Nanobody variants against an Enterococcus DUF2969 family protein

The target is a DUF2969 family protein from Enterococcus: MAKKNKDIQVQIQDAQKQVNGKTIEVIQLVIGKKIIGELIPDGKNFQIFVDGNSLGAAKSLDDGIEAVIRNWNLHD

The starting nanobody, numbered sequentially like the target, is: EVQLVESGGGLVQPGRSLTLSCAASGFTASENLVGWYRQAPGKQRELVAAILGNVLVYADSVKGRFTISRDNAKNSIYLQMNSLRPEDTALYYCAAWIRVTDETYWGQGTQVTVSS

Structure prediction before any mutation:
């Protein structure tokens, strides 16, 4: 069976989460119903989270998106 | 050295379609995150769509209406915009995040206006 390069569609969306009784804004990358990564604005930077684990900080939205996608591809 | 040149913007009626093009030079588009942002007057610039490899990213507001694609032979990125609405009116920027330099590069933008 030939597995052609099927495009993978990711939706980026804003959401809110409760952390220690605080409501924070998060940016979620989602495939279907699965959140594959989250970016949390932190000043000029974004904190990167995948499955509850920090992957460090991104200095831009683009950097954060790229980091989440590459992490997902590595663990696919 | 790095250049991104957008084209294809214009004035269209609601419900119509447009295709934006972005010709990239000075880097390989297929190896980097490349995409489209837009900024309407008085609003913050927002991501519309991006592509990295076979992964396509869409903002919720355009999913199902816009399609991003890449032509590796032409080192070019496209945005097919269908079912256009007045709220899609904005200056559309091609952007690339180039991992080697760890910098984002922007085109000058192409105006899309959706109005009766």
């Amino acid at each position: 069976m030939a597995k052609k390069n099927k495009d993978i569609q990711v939706q980026i969306q804003d959401a809110q989460k409760q952390v220690n009784g605080k409501t924070i804004e998060v940016i979620q990358l989602v495939i279907g119903k699965k959140i594959i990564g989250e970016l949390i604005p932190d000043g000029k930077n974004f904190q990167i989270f995948v499955d509850g684990n920090s992957l460090g900080a991104a200095k831009s939205l683009d950097d954060g998106i790229e980091a989440v996608i590459r992490n997902w591809n590595l663990h696919d | 050295e790095v250049q991104l040149v957008e084209s294809g913007g214009g004035l269209v009626q609601p419900g119509r379609s447009l295709t934006l093009s972005c010709a990239a030079s000075g880097f390989t588009a297929s190896e980097n995150l490349v995409g489209w942002y837009r900024q309407a007057p008085g609003k913050q610039r927002e991501l519309v769509a991006a592509i990295l490899g076979n992964v396509l990213v869409y903002a919720d507001s355009v999913k199902g209406r816009f399609t991003i694609s890449r032509d590796n032979a032409k080192n070019s990125i496209y945005l097919q915009m269908n079912s256009l609405r007045p709220e899609d009116t904005a200056l559309y920027y091609c952007a690339a995040w180039i991992r080697v330099t760890d910098e984002t590069y922007w085109g000058q933008g192409t105006q899309v206006t959706v109005s009766s």

Nothing here has been assayed; all structures and effects on binding are model predictions.

The first trial combines Val55Asn and Tyr58Lys in the binder's CDR2. Val55 rests against target Ile8, Val10 and Ile69, while Tyr58 touches target Gln9 and pairs its backbone with Val10 and Ile12. Predicted affinity decreases sharply, and the starting design remains the baseline. The variant cannot be placed reliably; polar asparagine may suit the hydrophobic patch poorly, but either edit could be responsible.

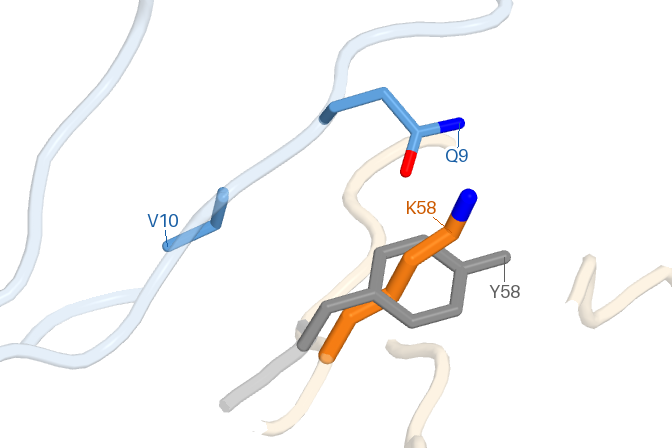
Tyr58Lys near target Gln9 and Val10, with the old side chain gray, the new one orange and target residues blue. Here and below, any dashes link polar atoms that lie close in one sampled model; some don't hold up in repeat predictions, and the text doesn't count them.

Asn54Trp replaces a CDR2 residue that hydrogen-bonds to the target backbone at Lys6 and Ile8. The modelled interface deteriorates. Tryptophan keeps the backbone bond to Ile8 and leans against that residue, which apparently does not make up for losing the bond to Lys6.

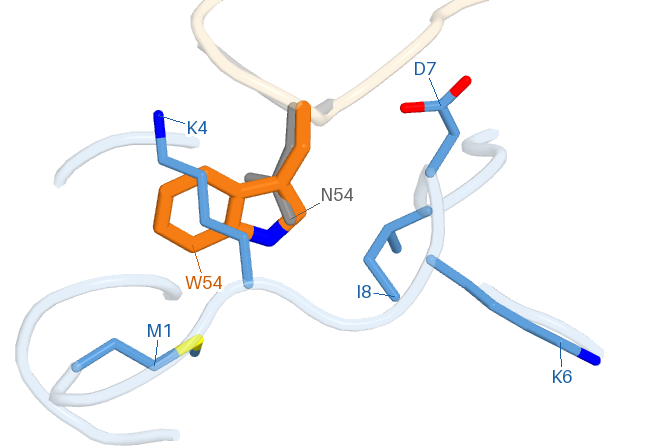
Asn54Trp near target Lys6, Asp7 and Ile8.

In CDR3, Thr104Ser changes a residue that only grazes target Ser60 and Asp62. Predicted affinity is essentially unchanged, and threonine stays. Serine just brushes Asp62, suggesting that threonine's methyl group contributes little.

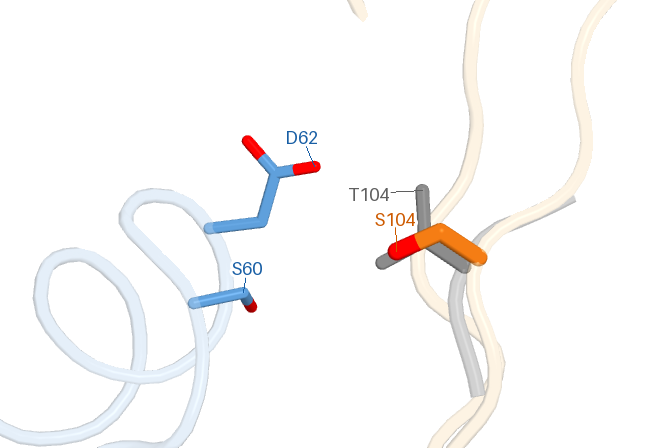
Thr104Ser beside target Ser60 and Asp62.

Thr104Asn replaces the same loosely engaged threonine. Predicted affinity increases, and this variant becomes the baseline. Asparagine hydrogen-bonds to target Ser60 and Asp62, probably because its amide reaches farther than either short hydroxyl side chain.

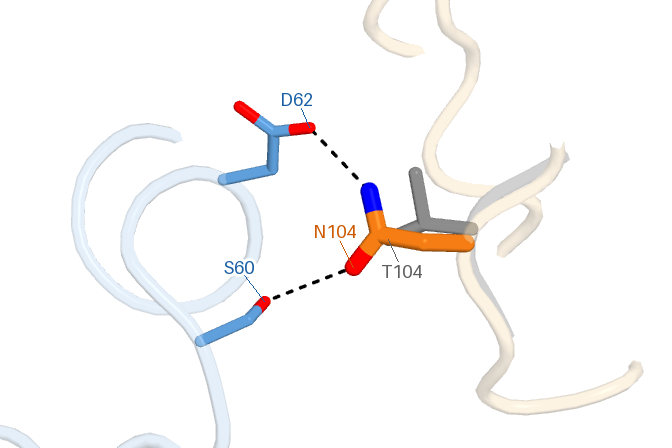
Thr104Asn beside target Ser60 and Asp62.

The next trial pairs Glu31Trp in CDR1 with Asn54Val. Glu31 skims target Arg70, and Asn54 shares a backbone bond with target Ile8. A large predicted loss follows. No reliable binding arrangement emerges, so contacts cannot explain the result.

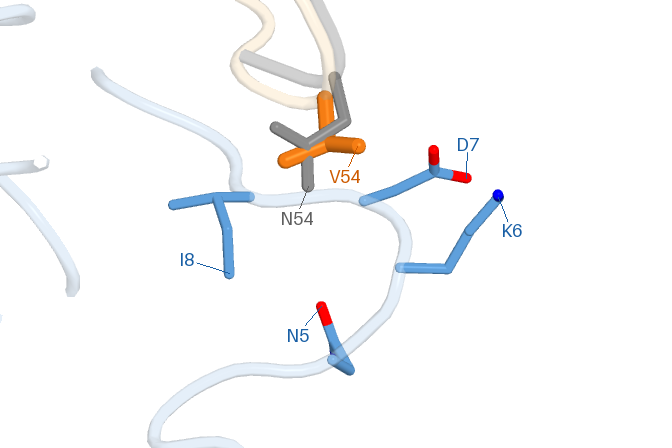
Asn54Val near target Asn5, Lys6, Asp7 and Ile8.

Leu52Val and Val57Trp alter CDR2, where Leu52 lies against target helix residues Glu66 and Ile69, and Val57 against target strand residues Val10 and Ile12. The modelled interface deteriorates severely. The binder's placement becomes uncertain; tryptophan may crowd the strand, while valine may fall short of the helix.

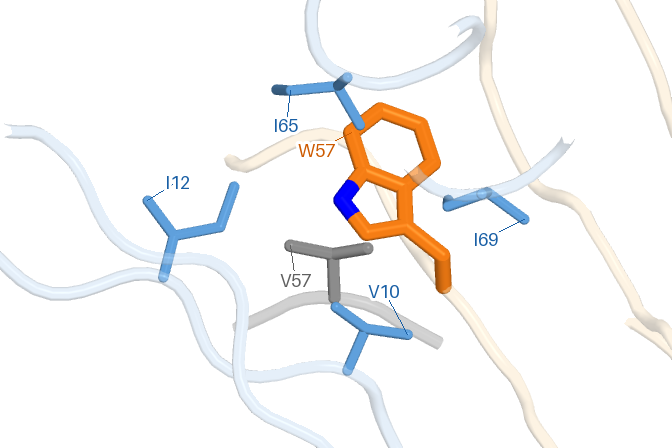
Val57Trp among target Val10, Ile12, Ile65 and Ile69.

Arg99Trp and Asp102Asn remove charges from CDR3. Arg99 lies near the like-charged target Arg70, and Asp102 holds target Lys59 through a salt bridge and a backbone hydrogen bond. Predicted affinity decreases greatly. Tryptophan settles against target Glu66 and Arg70, but Asn102 scarcely reaches Lys59, and binder Trp97 and Asn104 lose hydrogen bonds. The missing salt bridge is a plausible cause, though it is not tested alone.

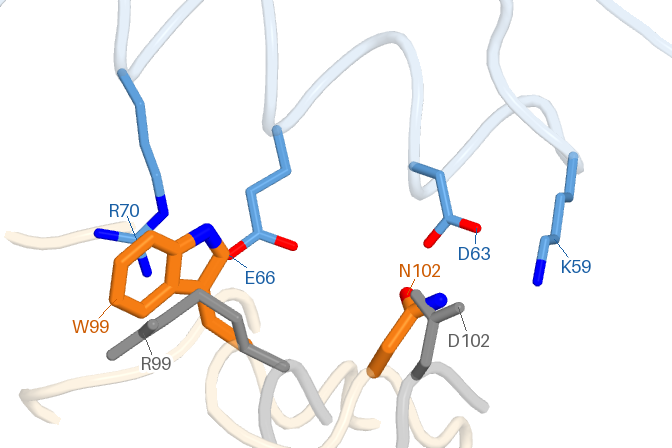
Arg99Trp and Asp102Asn with target Lys59, Asp63, Glu66 and Arg70.

Trp97Asn removes a CDR3 ring that spans target Lys59, Asp62, Asp63 and Glu66 and hydrogen-bonds to Glu66. There is no clear predicted gain or loss, and the baseline keeps tryptophan. Asparagine touches Asp62 and hydrogen-bonds to Asp63 and Glu66. On this acidic surface, polar bonding may offset both the reduced packing and the loss of binder Asn104's bond to Asp62.

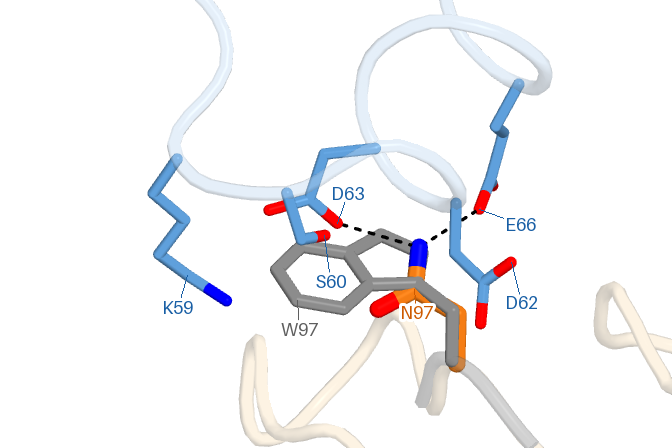
Trp97Asn with target Lys59, Asp62, Asp63 and Glu66.

Arg99Glu reverses the binder's charge next to target Arg70. The result is a predicted loss. Glutamate forms a salt bridge with Arg70 but also approaches target Glu66, whose repulsion may outweigh the new attraction.

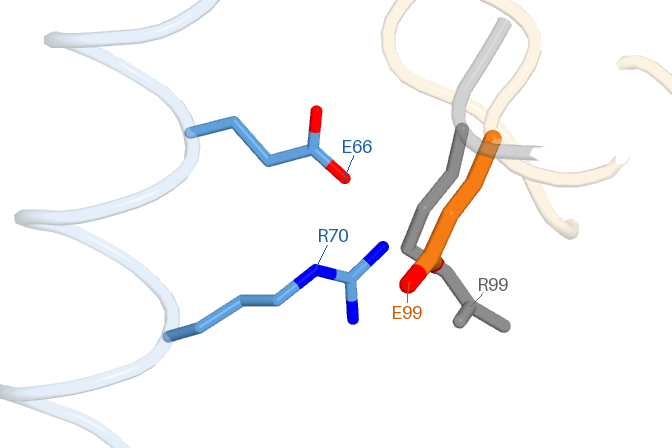
Arg99Glu near target Glu66 and Arg70.

Val57Ala trims the side chain that meets target Val10 and Ile12. Predicted affinity decreases steeply. Alanine still touches both, so the contacts alone do not explain the loss; it probably fills this hydrophobic space less completely.

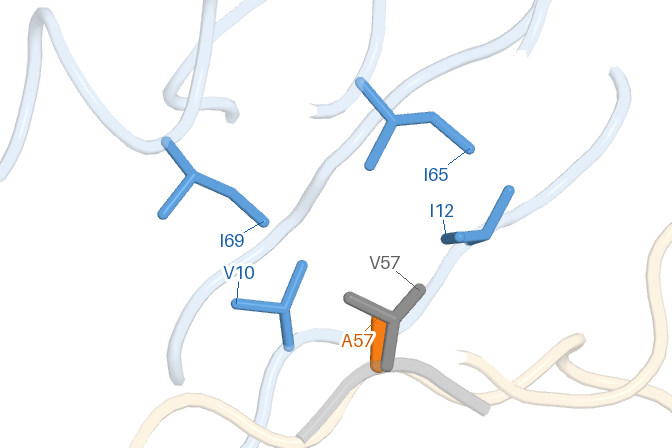
Val57Ala among target Val10, Ile12, Ile65 and Ile69.

Leu52Tyr enlarges the residue facing target Glu66 and Ile69, and Val57Leu the one facing Val10 and Ile12. Together they bring a large predicted loss. Tyrosine adds hydrogen bonds to target Glu66 and Arg70, and leucine reaches Ile69, but binder Val55 parts from target Ile8 and binder Trp97 loses its bond to Glu66. The extra bulk may disturb neighboring contacts.

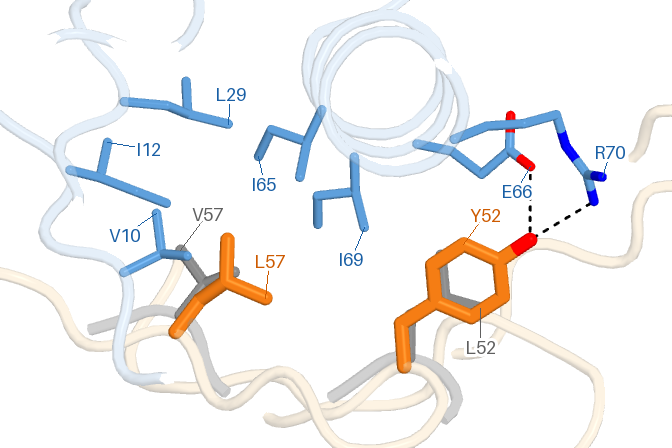
Leu52Tyr and Val57Leu with target Val10, Ile12, Glu66, Ile69 and Arg70.

Glu31Asp shortens the residue grazing target Arg70, while Leu56His replaces one that touches target Asp7 and pairs its backbone with Ile8 and Val10. The modelled interface deteriorates markedly. Histidine preserves leucine's contacts, Asp31 makes no lasting contact, and binder Tyr37 and Trp97 lose some of theirs. A shift in the overall fit is possible, but the cause is unclear.

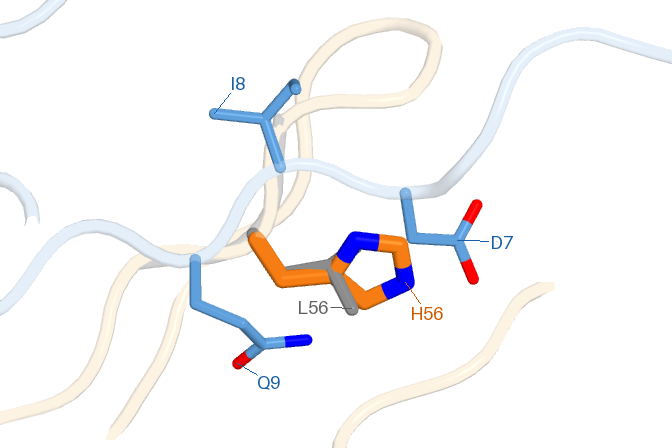
Leu56His beside target Asp7, Ile8 and Gln9.

Arg99Lys changes the residue near target Arg70, and Thr101Leu a CDR3 neighbor with no persistent target contact. The modelled interface improves, and both edits enter the baseline. Lysine lies against target Glu66, while leucine stays off the target. Either that contact or an indirect effect on the loop could account for the gain.

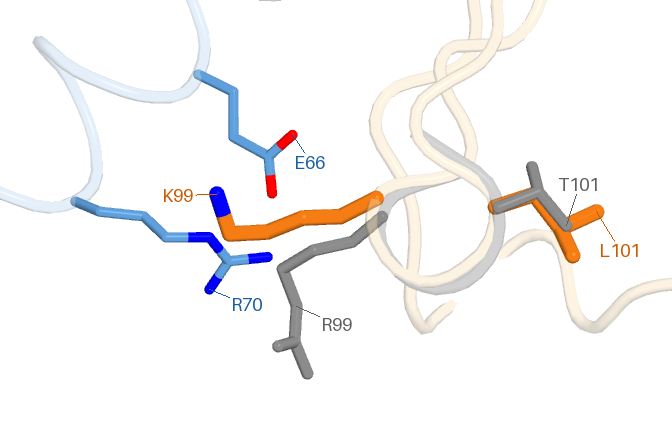
Arg99Lys and Thr101Leu with target Glu66 and Arg70.

Ile98Val alters another residue without lasting target contact, while Lys99Arg restores arginine where lysine touches target Glu66. Predicted affinity increases, and both edits are carried forward. Arginine now rests against Glu66 and Arg70 and forms a salt bridge with Glu66. This variant differs from the Thr104Asn baseline only at binder positions 98 and 101, so those edits together may help position the loop.

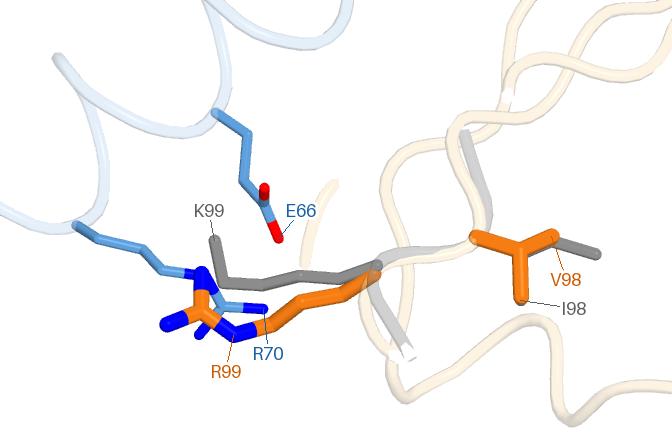
Lys99Arg and Ile98Val with target Glu66 and Arg70.

Trp97Tyr replaces the ring covering target Lys59, Asp62, Asp63 and Glu66, and Asn104Tyr the amide bonded to Ser60 and Asp62. The predicted loss is large. Tyr97 touches only Asp63, and Tyr104 holds Asp62 but not Ser60. Reduced coverage and lost hydrogen bonds may both contribute.

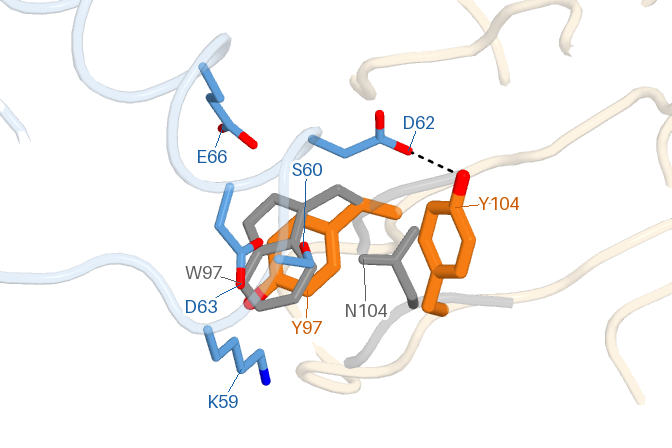
Trp97Tyr and Asn104Tyr with target Lys59, Ser60, Asp62, Asp63 and Glu66.

Asn54Met changes the residue bonded to the target backbone at Lys6 and Ile8, and Val57Trp the one resting on Val10 and Ile12. Predicted affinity decreases drastically. As in the other trial containing Trp57, the binder has no dependable placement, which is consistent with crowding, although neither trial isolates that edit.

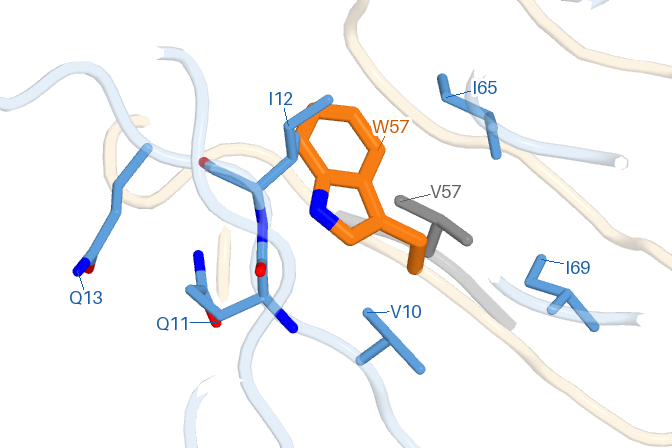
Val57Trp laid onto the earlier design's pose, near target Val10, Ile12, Ile65 and Ile69.

Ala96Tyr enlarges a CDR3 residue in faint contact with target Asp62. The modelled interface deteriorates badly. Tyrosine makes no stable target contact, binder Tyr37 parts from target Leu61, and binder Trp97 loses its contact with target Lys59 and its bond to Glu66. The ring probably displaces its neighbors within the binder.

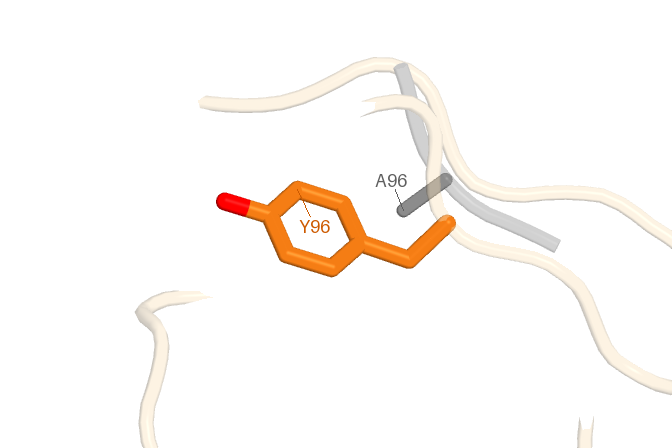
Ala96Tyr, with no target residue close enough to be drawn.

The best design carries Ile98Val, Thr101Leu and Asn104 in place of Thr104, with arginine at position 99 as in the start. Its interface is modelled with confidence, and its predicted gain over the start is large.

Its sequence is: EVQLVESGGGLVQPGRSLTLSCAASGFTASENLVGWYRQAPGKQRELVAAILGNVLVYADSVKGRFTISRDNAKNSIYLQMNSLRPEDTALYYCAAWVRVLDENYWGQGTQVTVSS

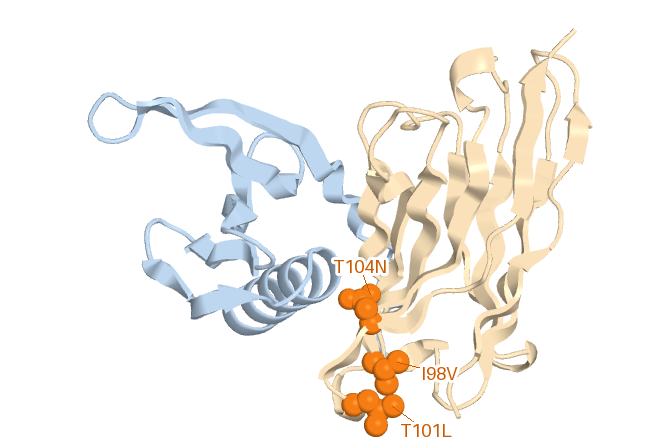
The final complex, with the target pale blue, the binder pale orange and side chains that differ from the start as orange spheres.

The predictions favor a binder whose CDR2 backbone, at positions 54, 56 and 58, pairs with the target strand from Ile8 to Ile12. Medium-sized aliphatic side chains at binder Leu52, Val55 and Val57 cover target Ile8, Val10, Ile12 and Ile69, while binder Asn54 bonds to the backbone of target Lys6. Position 57 appears sensitive to size: alanine is a large predicted loss, as is every paired edit that enlarges it.

Along the target's charged helix and adjoining loop, the predictions favor an amide at binder position 104 for target Ser60 and Asp62, and a positive residue at 99 for target Glu66. Less directly, they support keeping binder Asp102 opposite target Lys59. Binder position 97 accepts tryptophan or asparagine, and positions 98 and 101 may help without touching the target. The predictions disfavor an acid at 99, bulky rings at 54 or 96, and new contacts that come at the expense of established ones.